User: A phenylalanine on a helix of my target, a type III secretion protein from Burkholderiales, lies against a nanobody in the starting model. What surrounds it?

Target: MSSNQNPVLQSLRSLTKKFDASTDGIADFQRRQTNGEQPDPEEFTRLLSQQSVTHSAMNAQFSLLQKPLKTVLNETR

Starting nanobody: QVQLQESGGGLVQAGGSLRLSCAVSGITVSSNFMYWYRQAPGKQRELVAIILSGGVTLYADSAKGRFTISRDNTKNTVYLQMDNLKPEDTAVYYCNASSGSAHYWGQGTQVTVSS

Expert: That is target Phe62, met by binder Leu47, Ile50, Leu58 and Ala60. Numbering is sequential along each chain, not an antibody scheme. All structures and binding outcomes here come from computation, not measurement. Each candidate is compared with the template, the best design so far.

User: Binder Leu52 contacts target Met58, binder Leu58 contacts target Met58, Asn59 and Phe62, and binder Tyr59 grazes that phenylalanine. Would Leu52 to Tyr, Leu58 to Ile and Tyr59 to Asn bind better or worse?

Expert: Far worse, by prediction. No reliable binding mode emerges. Reshaping this hydrophobic patch may spoil its fit, but no single mutation can be blamed.

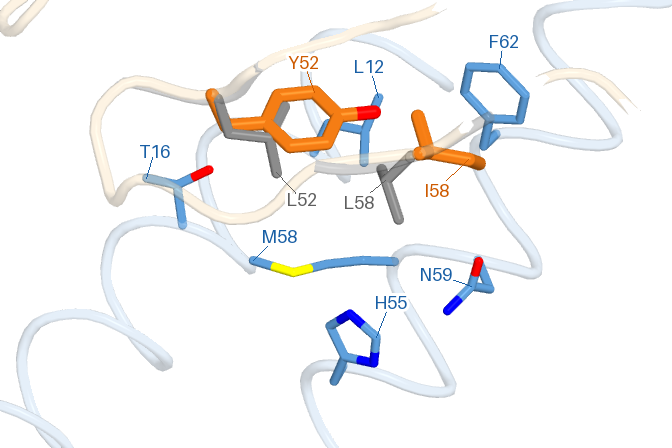
Leu58 to Ile and Leu52 to Tyr are overlaid on the template's pose, with old side chains gray, new ones orange and target residues, including Met58 and Phe62, blue. Dashes in these pictures mark polar contacts in a single prediction; the text goes by what most predictions agree on, which may be fewer bonds.

User: Any penalty from Leu58 to Phe alone, against the same three target residues?

Expert: Yes, a predicted penalty. The candidate's placement is uncertain, so contacts cannot explain why.

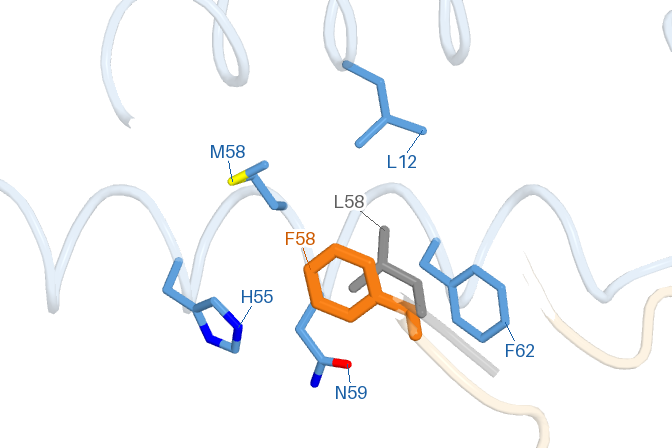
Leu58 to Phe appears beside target His55, Met58, Asn59 and Phe62.

User: In the binder's CDR3 loop, Ser98 brushes target Arg13. What is the net effect of Ser98 to Asp?

Expert: A net gain in predicted binding, making this the template. Asp98 forms a salt bridge and a backbone hydrogen bond with target Arg13 and hydrogen-bonds to target Ser3. Binder Gly100 adds backbone hydrogen bonds to target Asn4. Pairing opposite charges probably anchors the loop.

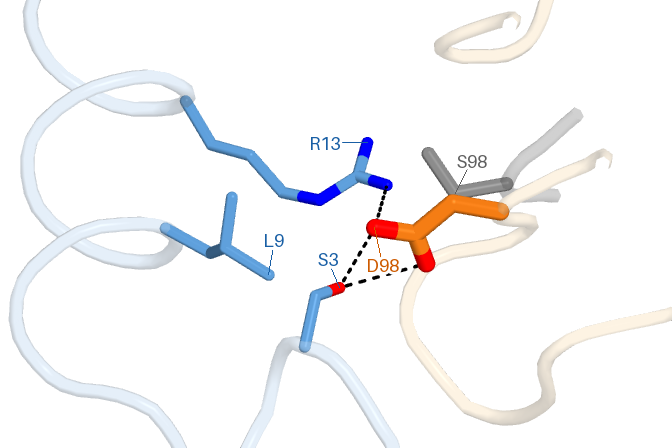
Ser98 to Asp appears with target Ser3, Leu9 and Arg13.

User: Binder Val56 rests against target Phe19 and Met58, while binder Ser101 skims target Ser2 and Asn4. How do Val56 to Ile and Ser101 to Leu affect recognition?

Expert: Predicted recognition suffers. Ile56 keeps the same partners and Leu101 makes only glancing contact, leaving the cause unclear. A greasy leucine may be poorly buried among polar neighbours.

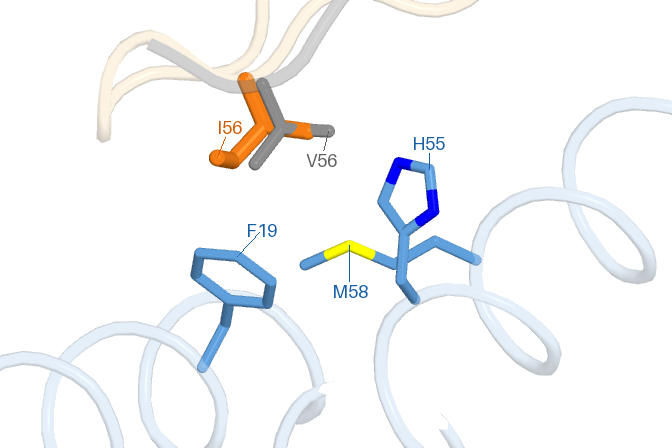
Val56 to Ile is drawn with target Phe19, His55 and Met58.

User: Binder Asp98 holds target Ser3 and Arg13, and binder His103 grazes the target's first three residues and Leu9. Do Asp98 to Met and His103 to Arg improve binding?

Expert: No, computed binding declines sharply, with no dependable pose. Methionine cannot form the salt bridge, and the added arginine may repel target Arg13.

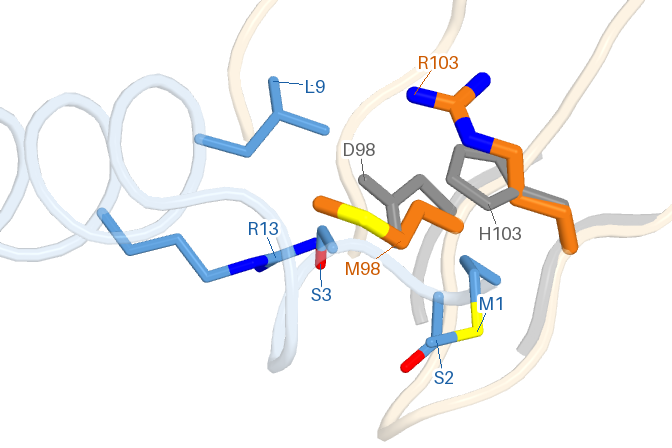
Asp98 to Met and His103 to Arg are overlaid on the template's pose near target Ser3, Leu9 and Arg13.

User: Suppose Asp98 to Leu, Ser101 to Pro and His103 to Arg enter that same loop, facing the target's N-terminus and Arg13. What happens?

Expert: Binding is expected to weaken greatly, and the model finds no convincing placement. The acid is again missing, and proline may also distort the loop.

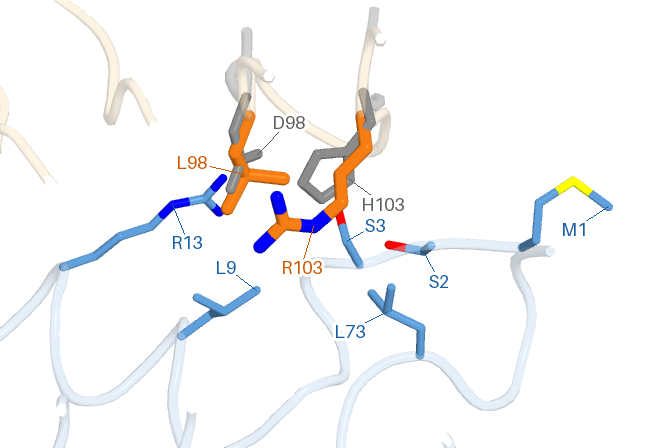
Asp98 to Leu and His103 to Arg appear with target Ser3, Leu9 and Arg13.

User: Binder Ile50 contacts target Phe62, binder Gly54 skims target Thr16 and Asp20, and binder Tyr59 brushes target Phe62 and Gln66. Is a candidate with Ile50 to Leu, Gly54 to Arg and Tyr59 to Gln better or worse?

Expert: Far worse than the template in the prediction, with its position unresolved. Arginine could crowd the helix, or leucine could fit the phenylalanine poorly.

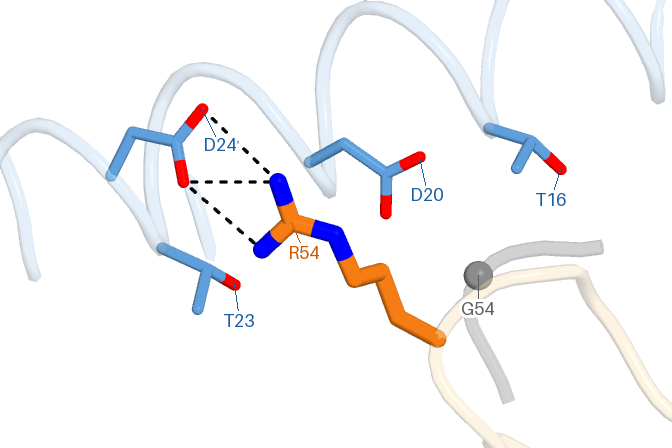
Gly54 to Arg is shown near target Thr16 and Asp20.

User: Any penalty from combining Leu58 to Phe, against target Met58, Asn59 and Phe62, with Tyr59 to Thr, at the fringe of target Phe62 and Gln66?

Expert: None; it is a predicted bonus, and this becomes the template. Phe58 keeps leucine's partners and reaches target His55, while Thr59 only grazes target Phe62. The ring probably covers more surface. Since it loses on the starting design, any benefit seems to depend on binder Thr59, Asp98 or both.

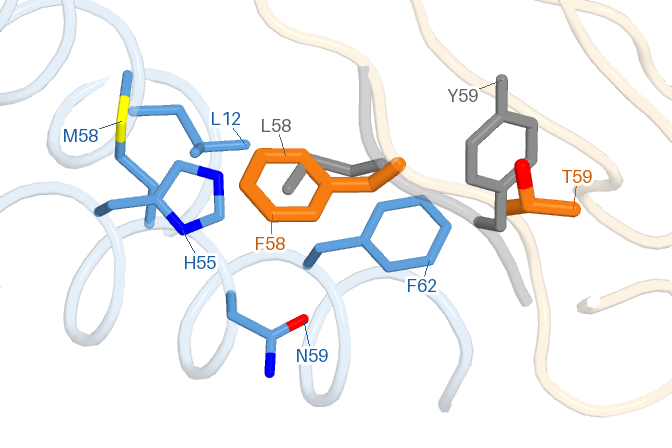
Leu58 to Phe and Tyr59 to Thr appear with target His55, Met58, Asn59 and Phe62.

User: What is the net effect of Gly54 to Asn, Thr59 to Ala and Ser101 to Asp? The old residues lightly touch target Thr16 and Asp20, Phe62, and Ser2 and Asn4, respectively.

Expert: A computed net gain, so all three enter the template. Asn54 settles against target Thr16 and Asp20, hydrogen-bonding to the latter, and Asp101 hydrogen-bonds to target Asn4. Ala59 stays peripheral. The added polar contacts may help, though this candidate cannot separate them.

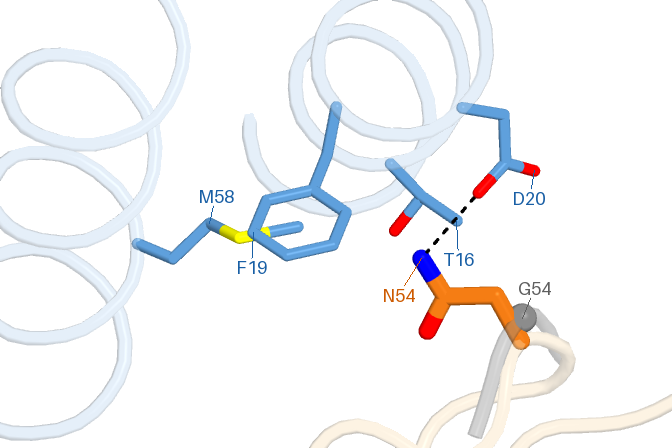
Gly54 to Asn is drawn with target Thr16, Phe19 and Asp20.

User: Binder Phe33 lies against target Leu12 and Arg13, binder Phe58 covers the target's Phe62 patch, and binder Gly100 hydrogen-bonds to target Ser3 and Asn4. How do Phe33 to Glu, Phe58 to Asp and Gly100 to Glu affect recognition?

Expert: Modelled recognition suffers badly, and no trustworthy pose remains. Replacing aromatic rings with acids probably sacrifices packing and puts charge against nonpolar surface.

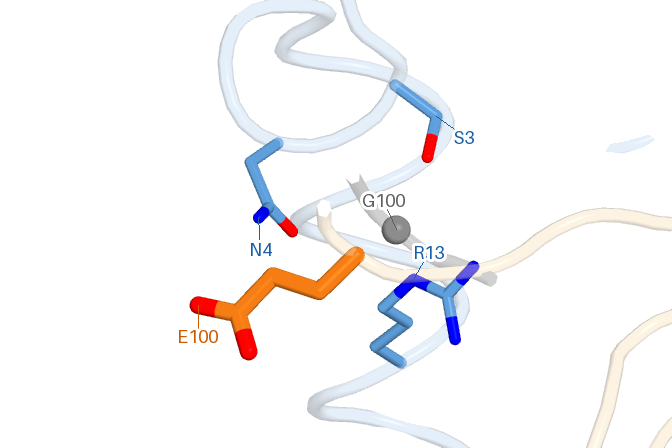
Gly100 to Glu is overlaid on the template's pose beside target Ser3, Asn4 and Arg13.

User: Suppose those same contact residues change by Phe33 to Glu, Phe58 to Asn and Gly100 to Ser instead?

Expert: Binding is predicted to weaken greatly. The nanobody sits differently: Glu33 hydrogen-bonds to target Ser11 and Asn58 to the backbone of target Val53, while Ser100 has no steady partner. These bonds apparently cannot replace the original contacts.

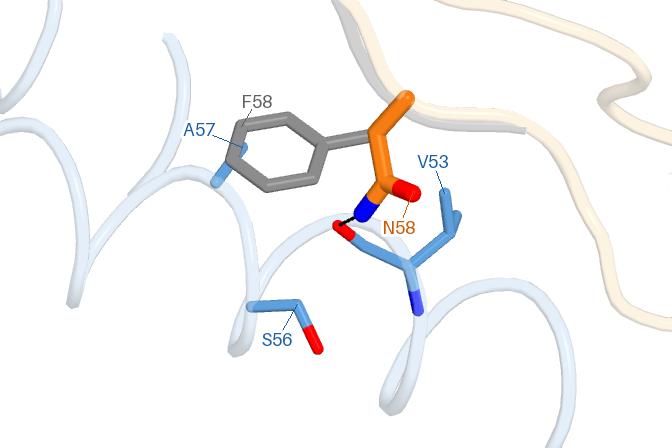
Phe58 to Asn appears near target Val53, Ser56 and Ala57, with the old binder overlaid on the new pose.

User: Binder Phe58 reaches target His55, and binder Asp98 pairs with target Arg13. Do Phe58 to Ile and Asp98 to Asn improve on the template?

Expert: No, predicted binding declines. Ile58 misses His55, Asn98 hydrogen-bonds to Arg13 without a salt bridge, and binder Gly100 loses several backbone bonds. Extra packing elsewhere seems not to compensate.

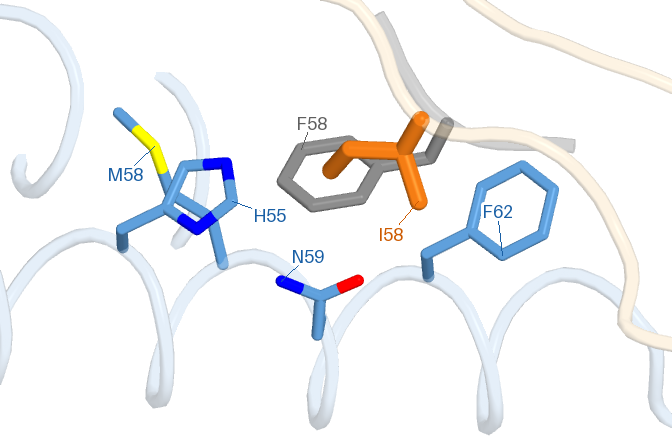
Phe58 to Ile is shown with target His55, Met58, Asn59 and Phe62.

User: Binder Ala59 grazes target Phe62, and binder Asp101 hydrogen-bonds to target Asn4. Better or worse with Ala59 to Thr and Asp101 to Ser?

Expert: Neither; predicted binding is about the same, and the template stays. Ser101 loses the hydrogen bond, while binder His103 gains contact with target Ser2. Undoing these two mutations costs little, which points to binder Asn54 for the earlier gain.

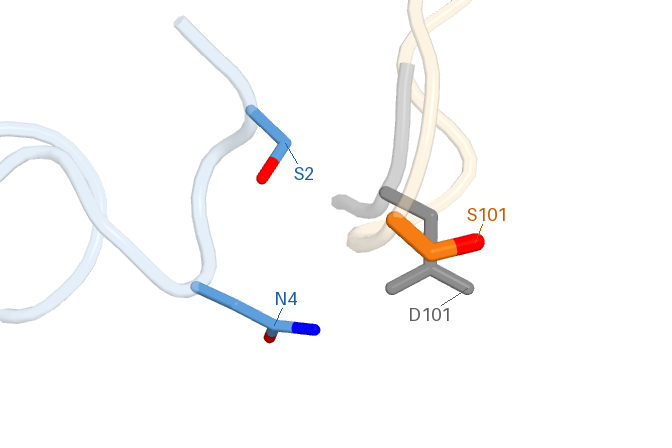
Asp101 to Ser appears beside target Ser2 and Asn4.

User: Binder Asn54 contacts target Thr16 and hydrogen-bonds to target Asp20. Any penalty from Asn54 to Ser?

Expert: None predicted, and no bonus either, so asparagine stays. Serine makes only light contacts, while binder Leu52 and Val56 gain packing against target Met58. The hydrogen bond looks dispensable, perhaps offset by that packing.

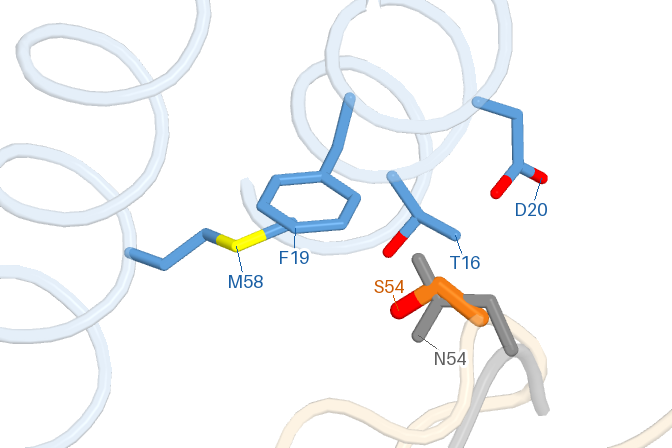
Asn54 to Ser is drawn with target Thr16, Phe19, Asp20 and Met58.

User: What is the net effect of Ala59 to Thr alone, where alanine skims target Phe62?

Expert: Essentially none in the prediction, and alanine stays. Threonine is equally peripheral, which probably explains the tolerance, although binder Gly100 loses a hydrogen bond to target Ser3.

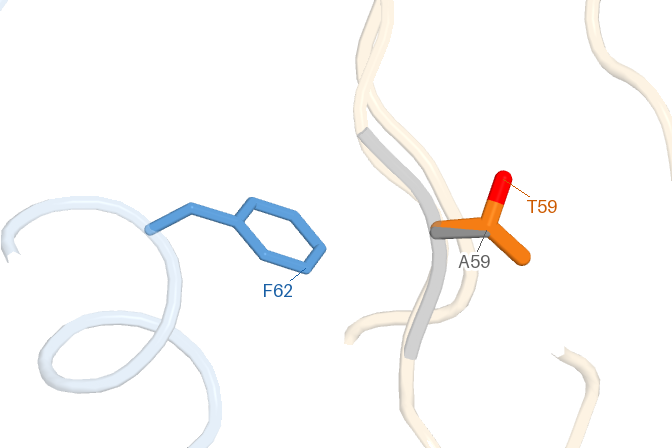
Ala59 to Thr appears beside target Phe62.

User: How is recognition affected by Asn54 to Asp, Phe58 to Leu and Asp98 to Met? Their current partners include target Asp20, His55 and Arg13, respectively.

Expert: Predicted recognition suffers severely, with no settled binding mode. Asp54 may repel target Asp20, leucine offers less surface, and methionine cannot pair with a charge.

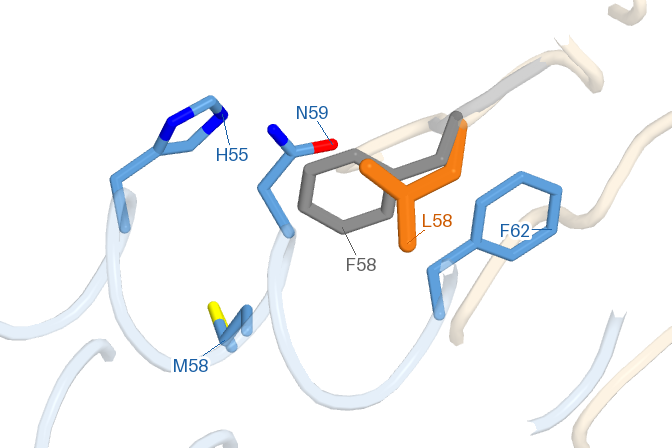
Phe58 to Leu is overlaid on the template's pose near target His55, Met58 and Phe62.

User: Binder Tyr35 brushes target Leu9. Does binding improve with Tyr35 to Lys, plus Asn54 to Ile at target Asp20 and Phe58 to Leu at target His55?

Expert: No, computed binding declines steeply. Ile54 contacts target Thr16, Phe19 and Asp20 without a hydrogen bond, Leu58 misses His55, and binder Asp98 and Gly100 lose their bonds to target Ser3. Lys35 still grazes Leu9, where its charge may be unwelcome.

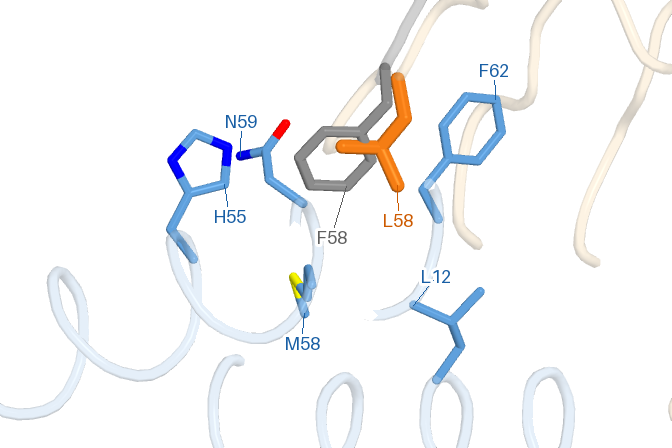
Phe58 to Leu is shown with target Leu12, His55, Met58 and Phe62.

User: Binder His103 lightly touches target Ser3 and Leu9. Suppose His103 to Tyr is introduced?

Expert: Little change in binding is expected, and histidine stays. Tyrosine lies against target Ser2 and Ser3, but covering these small polar residues probably adds little.

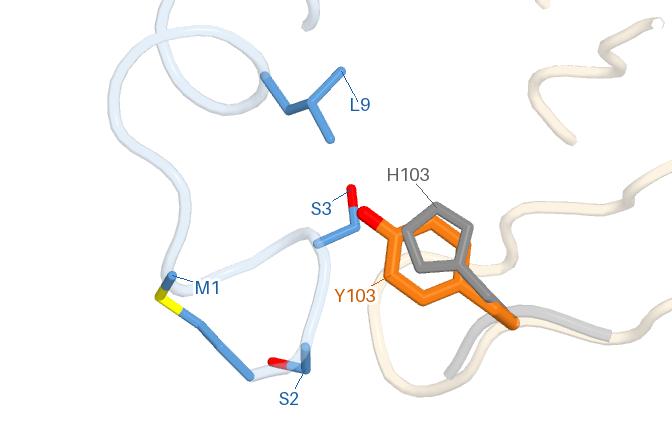
His103 to Tyr appears with target Met1, Ser2, Ser3 and Leu9.

User: Which design comes out best overall?

Expert: The template carrying Gly54 to Asn, Leu58 to Phe, Tyr59 to Ala, Ser98 to Asp and Ser101 to Asp. It is predicted to bind far better than the start, with a confidently modelled interface.

Its sequence: QVQLQESGGGLVQAGGSLRLSCAVSGITVSSNFMYWYRQAPGKQRELVAIILSNGVTFAADSAKGRFTISRDNTKNTVYLQMDNLKPEDTAVYYCNADSGDAHYWGQGTQVTVSS

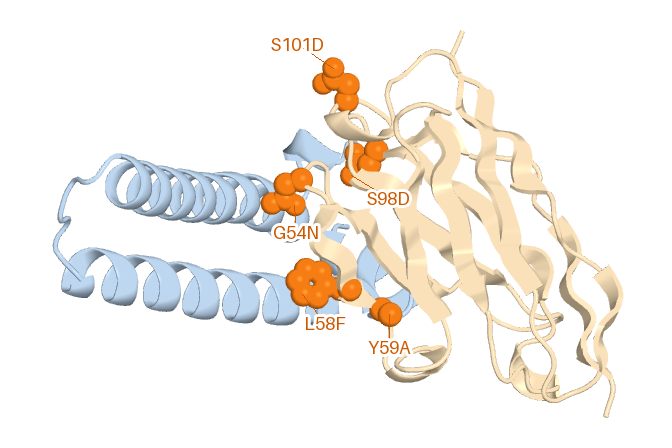
The final complex shows the target in pale blue and the binder in pale orange, with side chains that differ from the start as orange spheres.

User: What does this target want from a binder?

Expert: The predictions favor hydrophobic packing paired with a polar anchor. Binder Leu47, Ile50 and Phe58 gather around target Phe62, with the ring at 58 favored only alongside other mutations. Binder Val56 meets target Phe19, and binder Phe33 covers target Leu12 and Arg13. For the anchor, they favor binder Asp98 opposite target Arg13, and Gly100 offering its backbone to target Ser3 and Asn4.

The binder's rim is more forgiving, accepting Asn or Ser at 54, Ala or Thr at 59, Asp or Ser at 101, and His or Tyr at 103. The predictions disfavor removing the acid at 98, putting polar side chains in place of the rings at 33 and 58, or adding positive charge at 35, 54 or 103, though each of these warnings rests on combined mutations.